# Substitutions in a minibinder against an invasion associated locus B family protein

The target is an invasion associated locus B family protein from Paracoccaceae, and the starting design is an 83-residue helical minibinder. All structures and binding effects here are computed, not measured, and may be mistaken.

Target sequence: MRIFISQLSVALAGMAGLLSGLPAWAEPTSLWQRDCGAEGACVLSQTLLSPQTSRPLALLRIQLNGEEAVLQALLPAGVHLASGAFYTLDGGAEHRLDYLRCRDALCEASRALDAKEWRALRRGRTLSLLYRPAAGEPPAELQISLTGITAAARGDQG

Starting design: SELAENRFAILMAAFAARQLYNQGNYEALDRLAENFRPYGISVEEYRRAARSARSNADAVRKVIELLRASGVDVDPRDLVDFQ

Predicted starting complex, target first:
């Protein structure tokens, strides 16, 4: 019975050997894409997809502005504007986005984030986007993962 | 409408393709590409555009070029403010 304990120790040593071949730290893969313009203005983005078909459902963009940011949601044209758009963070309170315009294919909703609100969002796990897809339809809720957003905001992902 | 939803999906396809490629989620990327096969775009063409893109703006340009080469009338001006 005691002899089998030594084999377990060998397996742990093998795992330690693999870990020693990796960097001392590794950033998790971000779900957020970072793109910076020629003047250094950076935007984080995530496209939310149908899990069944991979069809795009929404695009979330976060325009970085020092300690502040602007949250944008792009949704298919035809949303019920009068109902508004909102986000919640980890099941918290609703925060309104303003519908700014609709075009042939999309509508844009936007919210300025002061430093406190941007910090809170970066510490969250899930952003829920709430909107009404059309007059006469029930409200929709889209859940967007915030995994990796702080690393993307810092540029640590590259 | 279905037309508006299809136009939205086409315009966002470049963002989605690049995102899925960068995540290594090739099964979802292939599933996305199958939605555009009726427009004459192969899965490999979509993967190549996703792999070669250096930004979301670059990905948009590449995907729109594929769609236009396939005869799809795509107006990228809806995306001008978001590149």
């Amino acid at each position: 019975m005691r002899i089998f304990i030594s084999q377990l120790s060998v397996a742990l040593a093998g795992m330690a050997g693999l870990l020693s071949g990796l960097p001392a730290w590794a950033e998790p893969t971000s779900l957020w894409q970072r793109d910076c313009g020629a003047e250094g203005a950076c935007v984080l983005s995530q496209t939310l997809l149908s899990p069944q078909t991979s069809r795009p459902l929404a695009l979330l963009r976060i325009q970085l502005n020092g300690e502040e940011a602007v949250l944008q949601a792009l949704l298919p044209a035809g949303v019920h504007l009068a109902s508004g758009a909102f986000y919640t963070l980890d099941g918290g309170a609703e925060h309104r986005l303003d519908y700014l315009r609709c075009r042939d294919a999309l509508c844009e909703a936007s919210r300025a984030l002061d430093a406190k609100e941007w910090r809170a969002l970066r510490r969250g796990r899930t952003l829920s986007l709430l909107y009404r897809p059309a007059a006469g339809e029930p409200p929709a809720e889209l859940q967007i993962s915030l995994t990796g957003i702080t690393a993307a905001a810092r540029g640590d992902q590259g | 409408s279905e037309l508006a939803e299809n136009r939205f999906a086409i315009l966002m396809a470049a963002f989605a393709a690049r995102q899925l490629y960068n995540q290594g989620n090739y099964e979802a990327l292939d599933r996305l590409a199958e939605n555009f096969r009726p427009y004459g775009i192969s899965v490999e063409e979509y993967r190549r555009a996703a792999r070669s893109a250096r930004s979301n703006a670059d990905a948009v340009r590449k995907v729109i070029e594929l769609l236009r080469a396939s005869g799809v009338d795509v107006d990228p001006r809806d995306l001008v403010d978001f590149q």

The binder's first helix lies across the target's strands and adjoining loops, presenting F8, M12, F15 and A16 to a largely nonpolar surface. Its second helix meets the target loop around T53 and S54, and its tail reaches target R61 and R103.

## The second helix and the interface rim

Trial 1 is R31Y, in the second helix, where the arginine rests against target T53. The predicted effect on binding is negative. The tyrosine lies against target T53 and S54 and hydrogen-bonds to the T53 backbone, but binder L32 and N35 lose their hold on that loop. The ring may be displacing its neighbors' contacts.

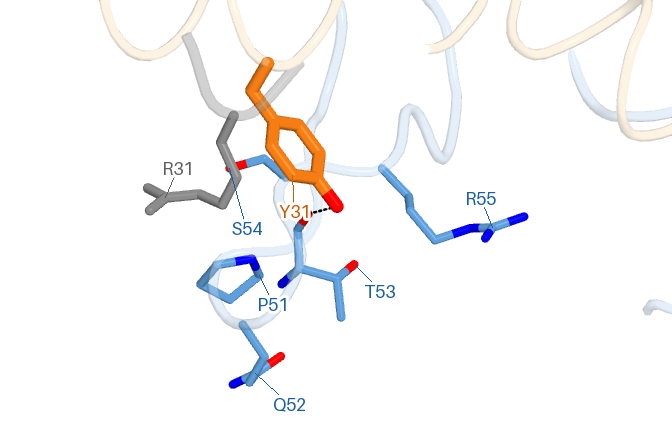
R31Y beside target T53 and S54, with the old side chain gray, the new one orange and target residues blue. Only one of the repeated predictions is pictured each time, with dashes for its possible hydrogen bonds; the discussion ignores those that don't recur across predictions.

Trial 2 is L32I+F82Y. Binder L32 touches target S54, while F82, in the tail, sits among target R61, Q72, L74 and E108. With both substitutions in the binder, predicted affinity holds. The isoleucine also reaches target L49, and the tyrosine hydrogen-bonds to target E108. Both preserve the character of the old side chain, which may explain the tolerance. Neither is kept.

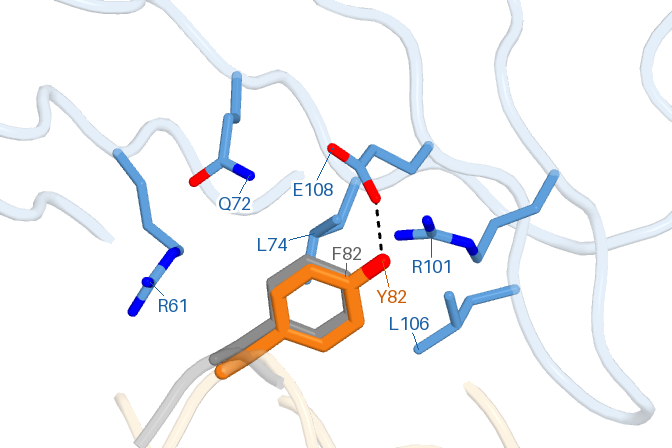
F82Y with target R61, Q72, L74, L106 and E108.

Trial 3 is N6E+Q23Y. Binder N6, just before the first helix, hydrogen-bonds to target R55, and Q23, at that helix's far end, grazes target L31. Swapping these in is expected to leave an about equally good binder. The tyrosine spreads over target T29, S30 and L31, while the glutamate forms no salt bridge with R55. A gain and a loss may cancel, and the starting design stays.

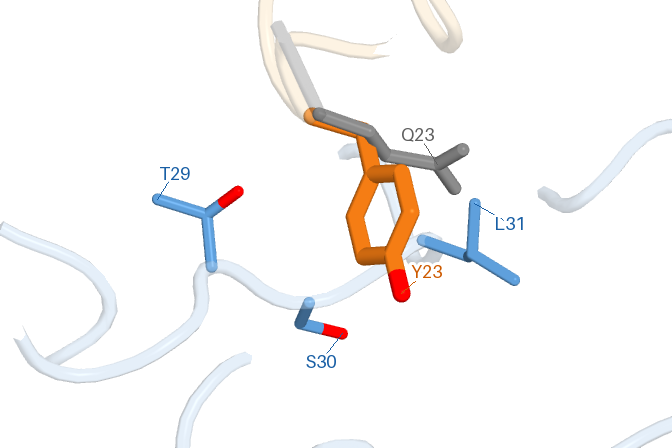
Q23Y beside target T29, S30 and L31.

## The first helix and the tail

Trial 4 evaluates F8M, replacing a first-helix ring nestled among target P56, L57, A58, L74, L75, P76 and L106. The modelled result is a looser binder than the best design so far. The methionine touches only target A105 and L106, and the binder shifts on the target. A flexible chain probably cannot fill this hollow as a broad ring does.

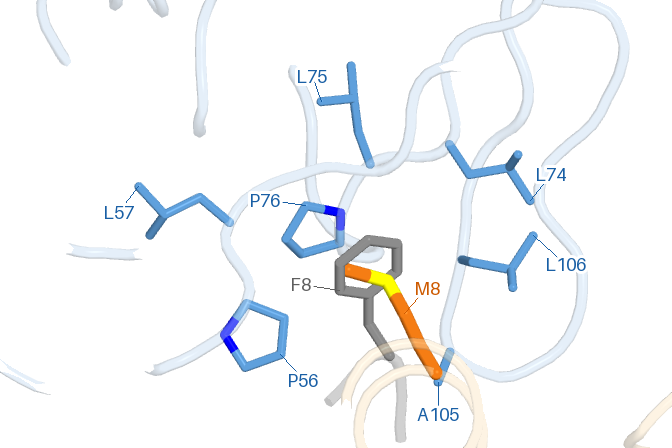
F8M with target P56, L57, L74, P76, A105 and L106.

Trial 5 is L11E+F82V. Binder L11, in the first helix, only brushes target A105, whereas F82 lies against target R61, Q72, L74 and E108. The predicted effect is strongly negative. The valine retains only R61, and the glutamate sits at the edge of target L106. Lost ring packing and a charge near nonpolar surface are both plausible causes, and this trial cannot separate them.

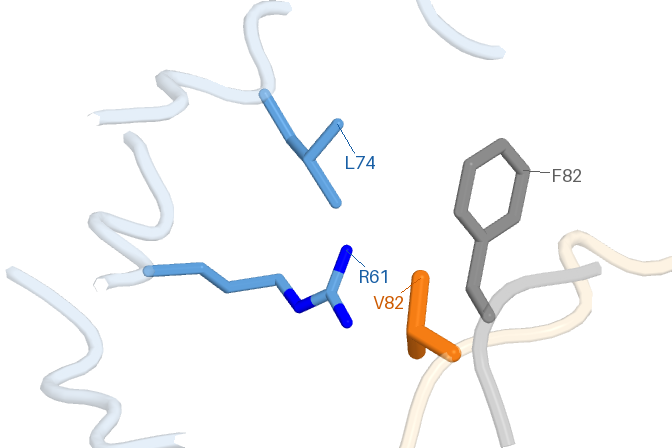
F82V near target R61 and L74, with the old binder laid onto the new pose.

Trial 6 is F8L, again replacing the ring between target L57, L74 and P76. With leucine in the binder, computed affinity falls sharply. It contacts target P76, A105 and L106 but no longer L57, A58, L74 or L75. Together with the methionine result, this suggests that the site needs the ring's size and shape as well as hydrophobicity.

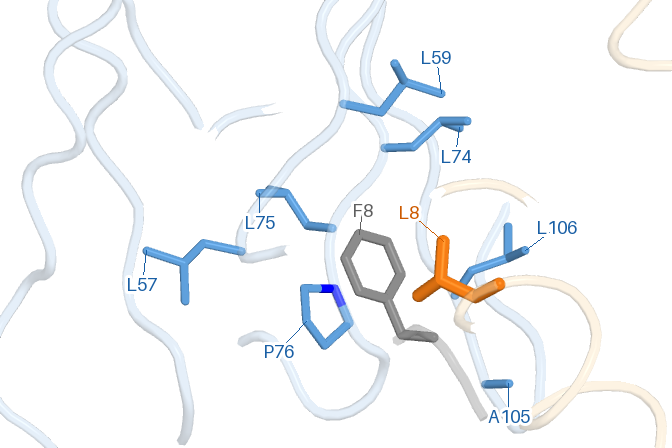
F8L with target L57, L74, L75, P76, A105 and L106.

Trial 7 is R18G, at a first-helix arginine that forms a salt bridge with target D35. Swapping in glycine leaves a weaker binder in the prediction. The position no longer holds the target, and binder N56 loses a hydrogen bond to target S45. The missing charge pair is the likely cost, perhaps compounded by glycine's poor fit to helices.

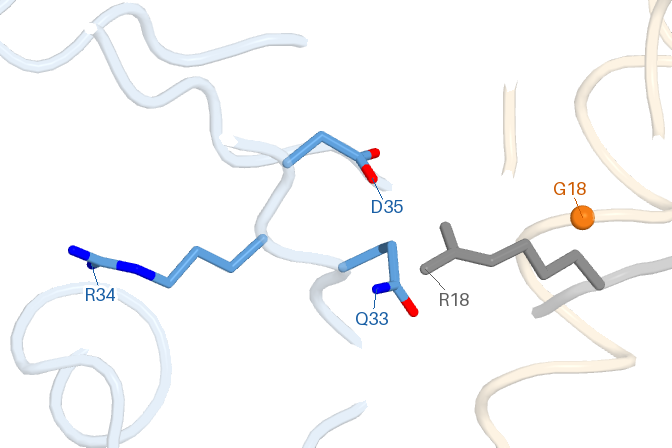
R18G near target Q33, R34 and D35.

Trial 8 evaluates M12D, where the first-helix methionine rests on target P56 and L59. The result is predicted to bind far more loosely than the best design so far. The variant has no reliable placement on the target, so new contacts cannot be read. Burying a carboxylate against this nonpolar patch would probably be costly.

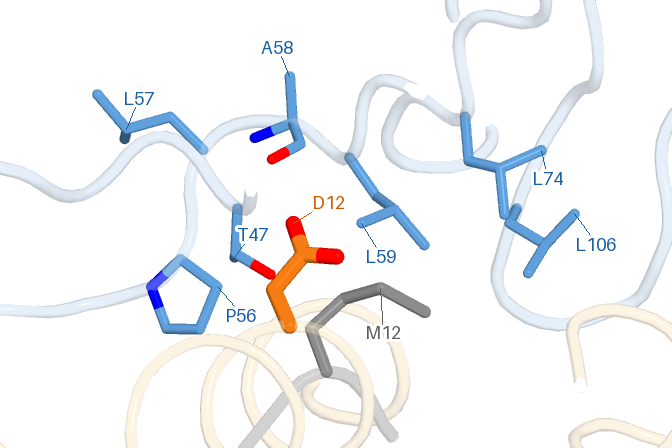
M12D near target P56, A58 and L59, with the variant laid onto the earlier design's pose.

Trial 9 is A13P, at a first-helix alanine that just reaches target P56. The modelled effect on binding is neutral. The proline settles against P56, while binder F8 loses touch with target A58 and L74. Proline usually strains a helix, and the contacts do not explain its tolerance here. It is not carried forward.

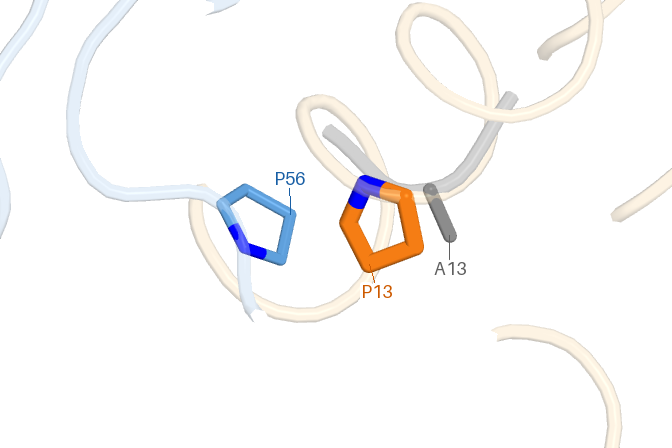
A13P beside target P56.

## Target loops facing the first two helices

Trial 10 is F8M+R31Q, changing the ring beside target L74 and P76 and the arginine on target T53. With this pair in the binder, predicted affinity drops steeply. The binder shifts, the methionine touches only target P76, A105 and L106, and the glutamine hydrogen-bonds to target S54. The pair fares worse than F8M alone, suggesting that glutamine adds to the cost.

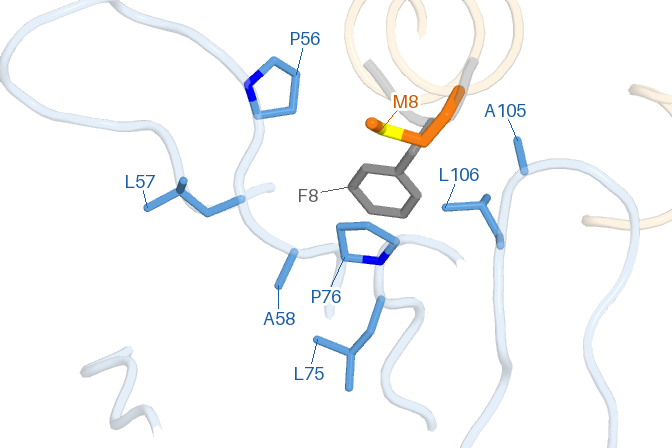
F8M with target P56, L57, A58, P76, A105 and L106.

Trial 11 is R31K+Q83E. Binder R31 leans on target T53, and the terminal Q83 skims target R61. Swapping in both is expected to leave a weaker binder. The lysine contacts target S54 instead of T53, and the glutamate makes no salt bridge with R61. Keeping a positive charge at position 31 does not preserve the result, though either substitution could be responsible.

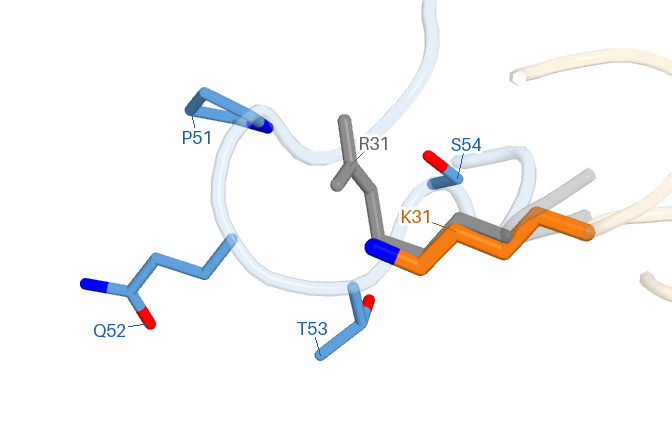
R31K near target Q52, T53 and S54.

Trial 12 evaluates R31G, removing the side chain that lies on target T53. This gives a looser predicted binder than the best design so far. The glycine scarcely reaches target S54, and binder A9 leaves target P56. Every variant lacking this arginine has fared worse, so its particular shape may suit the loop. Touching T53 is apparently not enough, since tyrosine does that too.

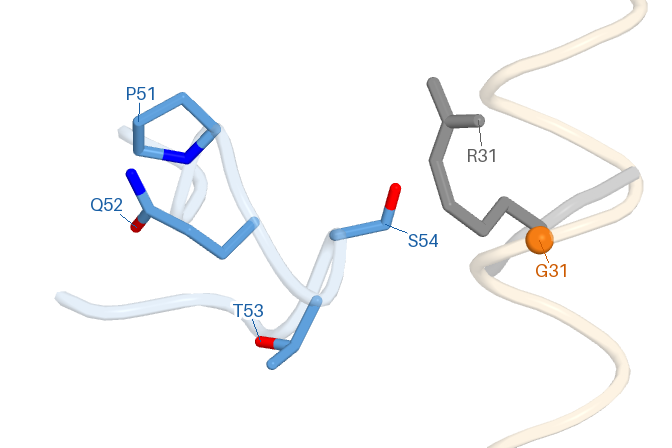
R31G near target Q52, T53 and S54.

Trial 13 is R7L, early in the first helix, where the arginine lightly touches target D104 and A105. The computed effect is negative. The leucine packs against A105, but binder F8, A9 and L32 lose contact with target A58, P56 and S54, respectively. A positive charge may suit the vicinity of D104, although no salt bridge is seen.

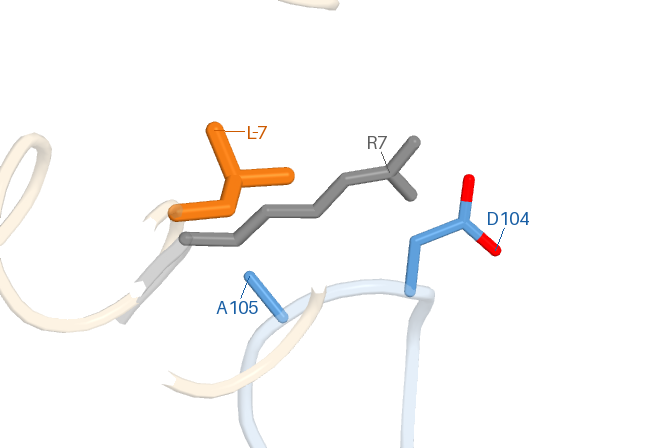
R7L beside target D104 and A105.

Trial 14 is M12V+N35L. Binder M12 lies on target P56 and L59, and N35, in the second helix, hydrogen-bonds to the backbone of target T53. With the two in the binder, predicted affinity rises. The valine keeps both contacts and adds target T47, while the leucine packs against P56. More continuous nonpolar cover around that proline is a plausible reason, though neither substitution can be credited alone. The pair is carried forward into a new best design so far.

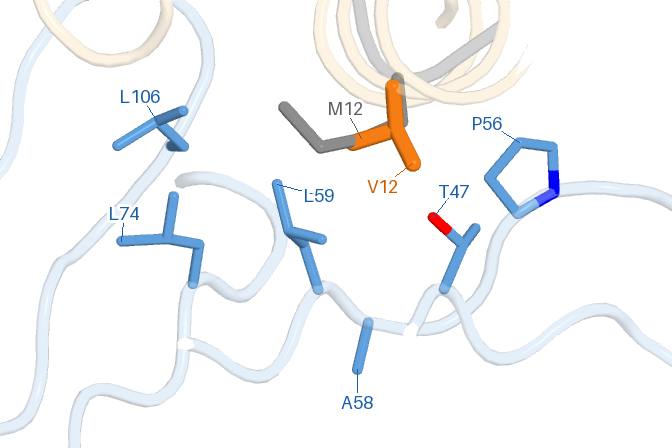
M12V with target T47, P56, A58 and L59.

## The third helix and the chain ends

Trial 15 adds Y46F, at a third-helix position with no lasting target contact. Swapping in phenylalanine is predicted to leave a stronger binder. It makes no steady contact either, but binder V12 now meets target A58, A16 meets target L49, and Q19 regains a hydrogen bond to the target T47 backbone. Removing the hydroxyl may alter the binder's internal packing and reseat the first helix. Y46F is kept.

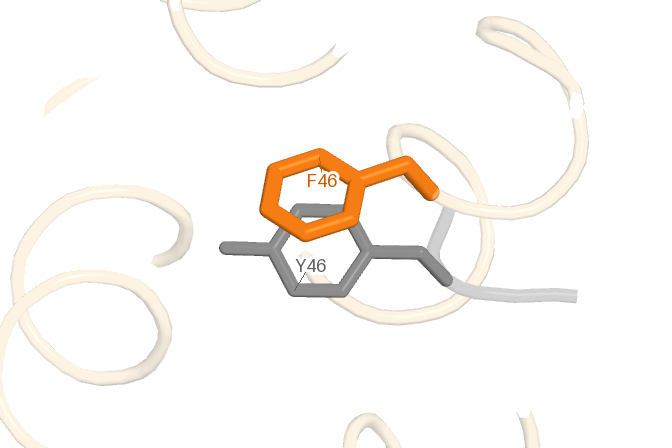
Y46F, with no target residue close enough to be drawn.

Trial 16 evaluates Q83A. In the best design so far, this terminal glutamine lies against target D35 and hydrogen-bonds to the backbone of target C36 and A41. The resulting binder is modelled as looser than that design. The alanine loses these contacts, the binder shifts, and binder V12, A16 and Q19 give up the contacts just gained. The glutamine probably tethers the tail and steadies the whole arrangement.

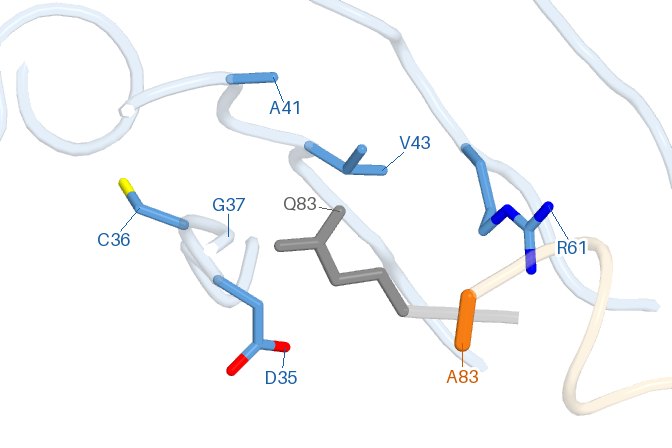
Q83A near target D35, C36 and A41.

Trial 17 is S1D+E2D, at N-terminal residues that make no steady target contact. The expected effect on binding is neutral. Binder D1 only grazes target R55 and D2 stays unengaged, so this end probably contributes little. The pair is not kept.

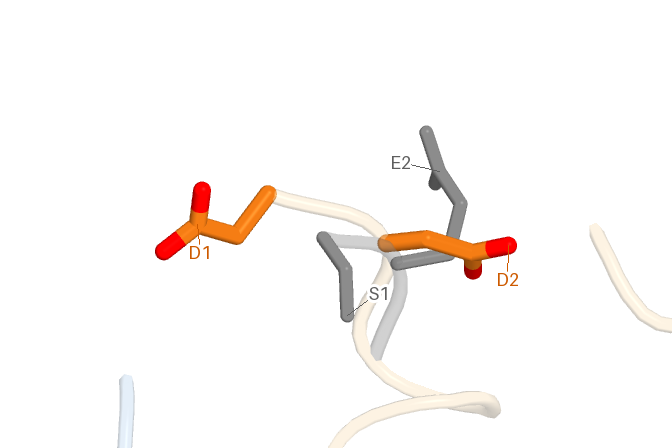
S1D+E2D, with no target residue close enough to be drawn.

## The whole interface

The best design overall carries M12V+N35L+Y46F. It is predicted to bind far better than the starting design, and its modelled interface is confident.

Final design: SELAENRFAILVAAFAARQLYNQGNYEALDRLAELFRPYGISVEEFRRAARSARSNADAVRKVIELLRASGVDVDPRDLVDFQ

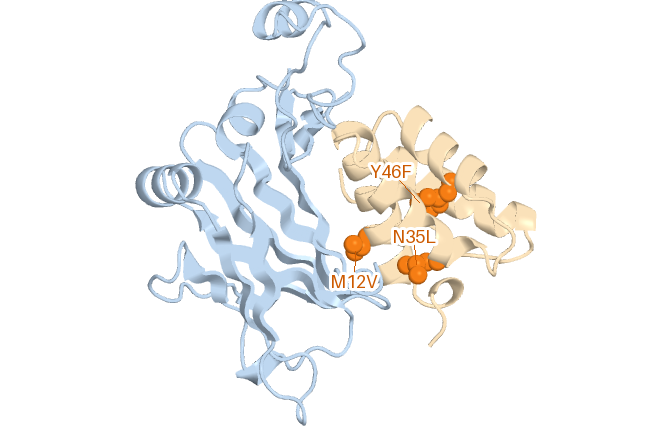
The final complex, with the target pale blue, the binder pale orange and side chains that differ from the start as orange spheres.

The predictions favor a nonpolar center on the binder's first helix: phenylalanine at position 8 against target L57, L74, P76 and L106, and a hydrophobic residue at 12 near target P56. Valine there does well together with leucine at 35, and phenylalanine at 46 appears to help indirectly. In the tail, an aromatic ring at 82 suits the surface around target R61 and L74.

Around that center, the predictions favor arginine at binder position 18 to pair with target D35, glutamine at 83 to bond with the target backbone, and the original arginines at 7 and 31. Binder Q19 and N22 supply further hydrogen bonds, and D78 and D81 pair with target R103, though these positions are untested.

The changes to avoid, by these predictions, are aliphatic replacements for binder F8, an acidic residue at 12, glycine at 18 or 31, and L11E together with F82V. Extra contacts at the rim do not by themselves improve predicted binding.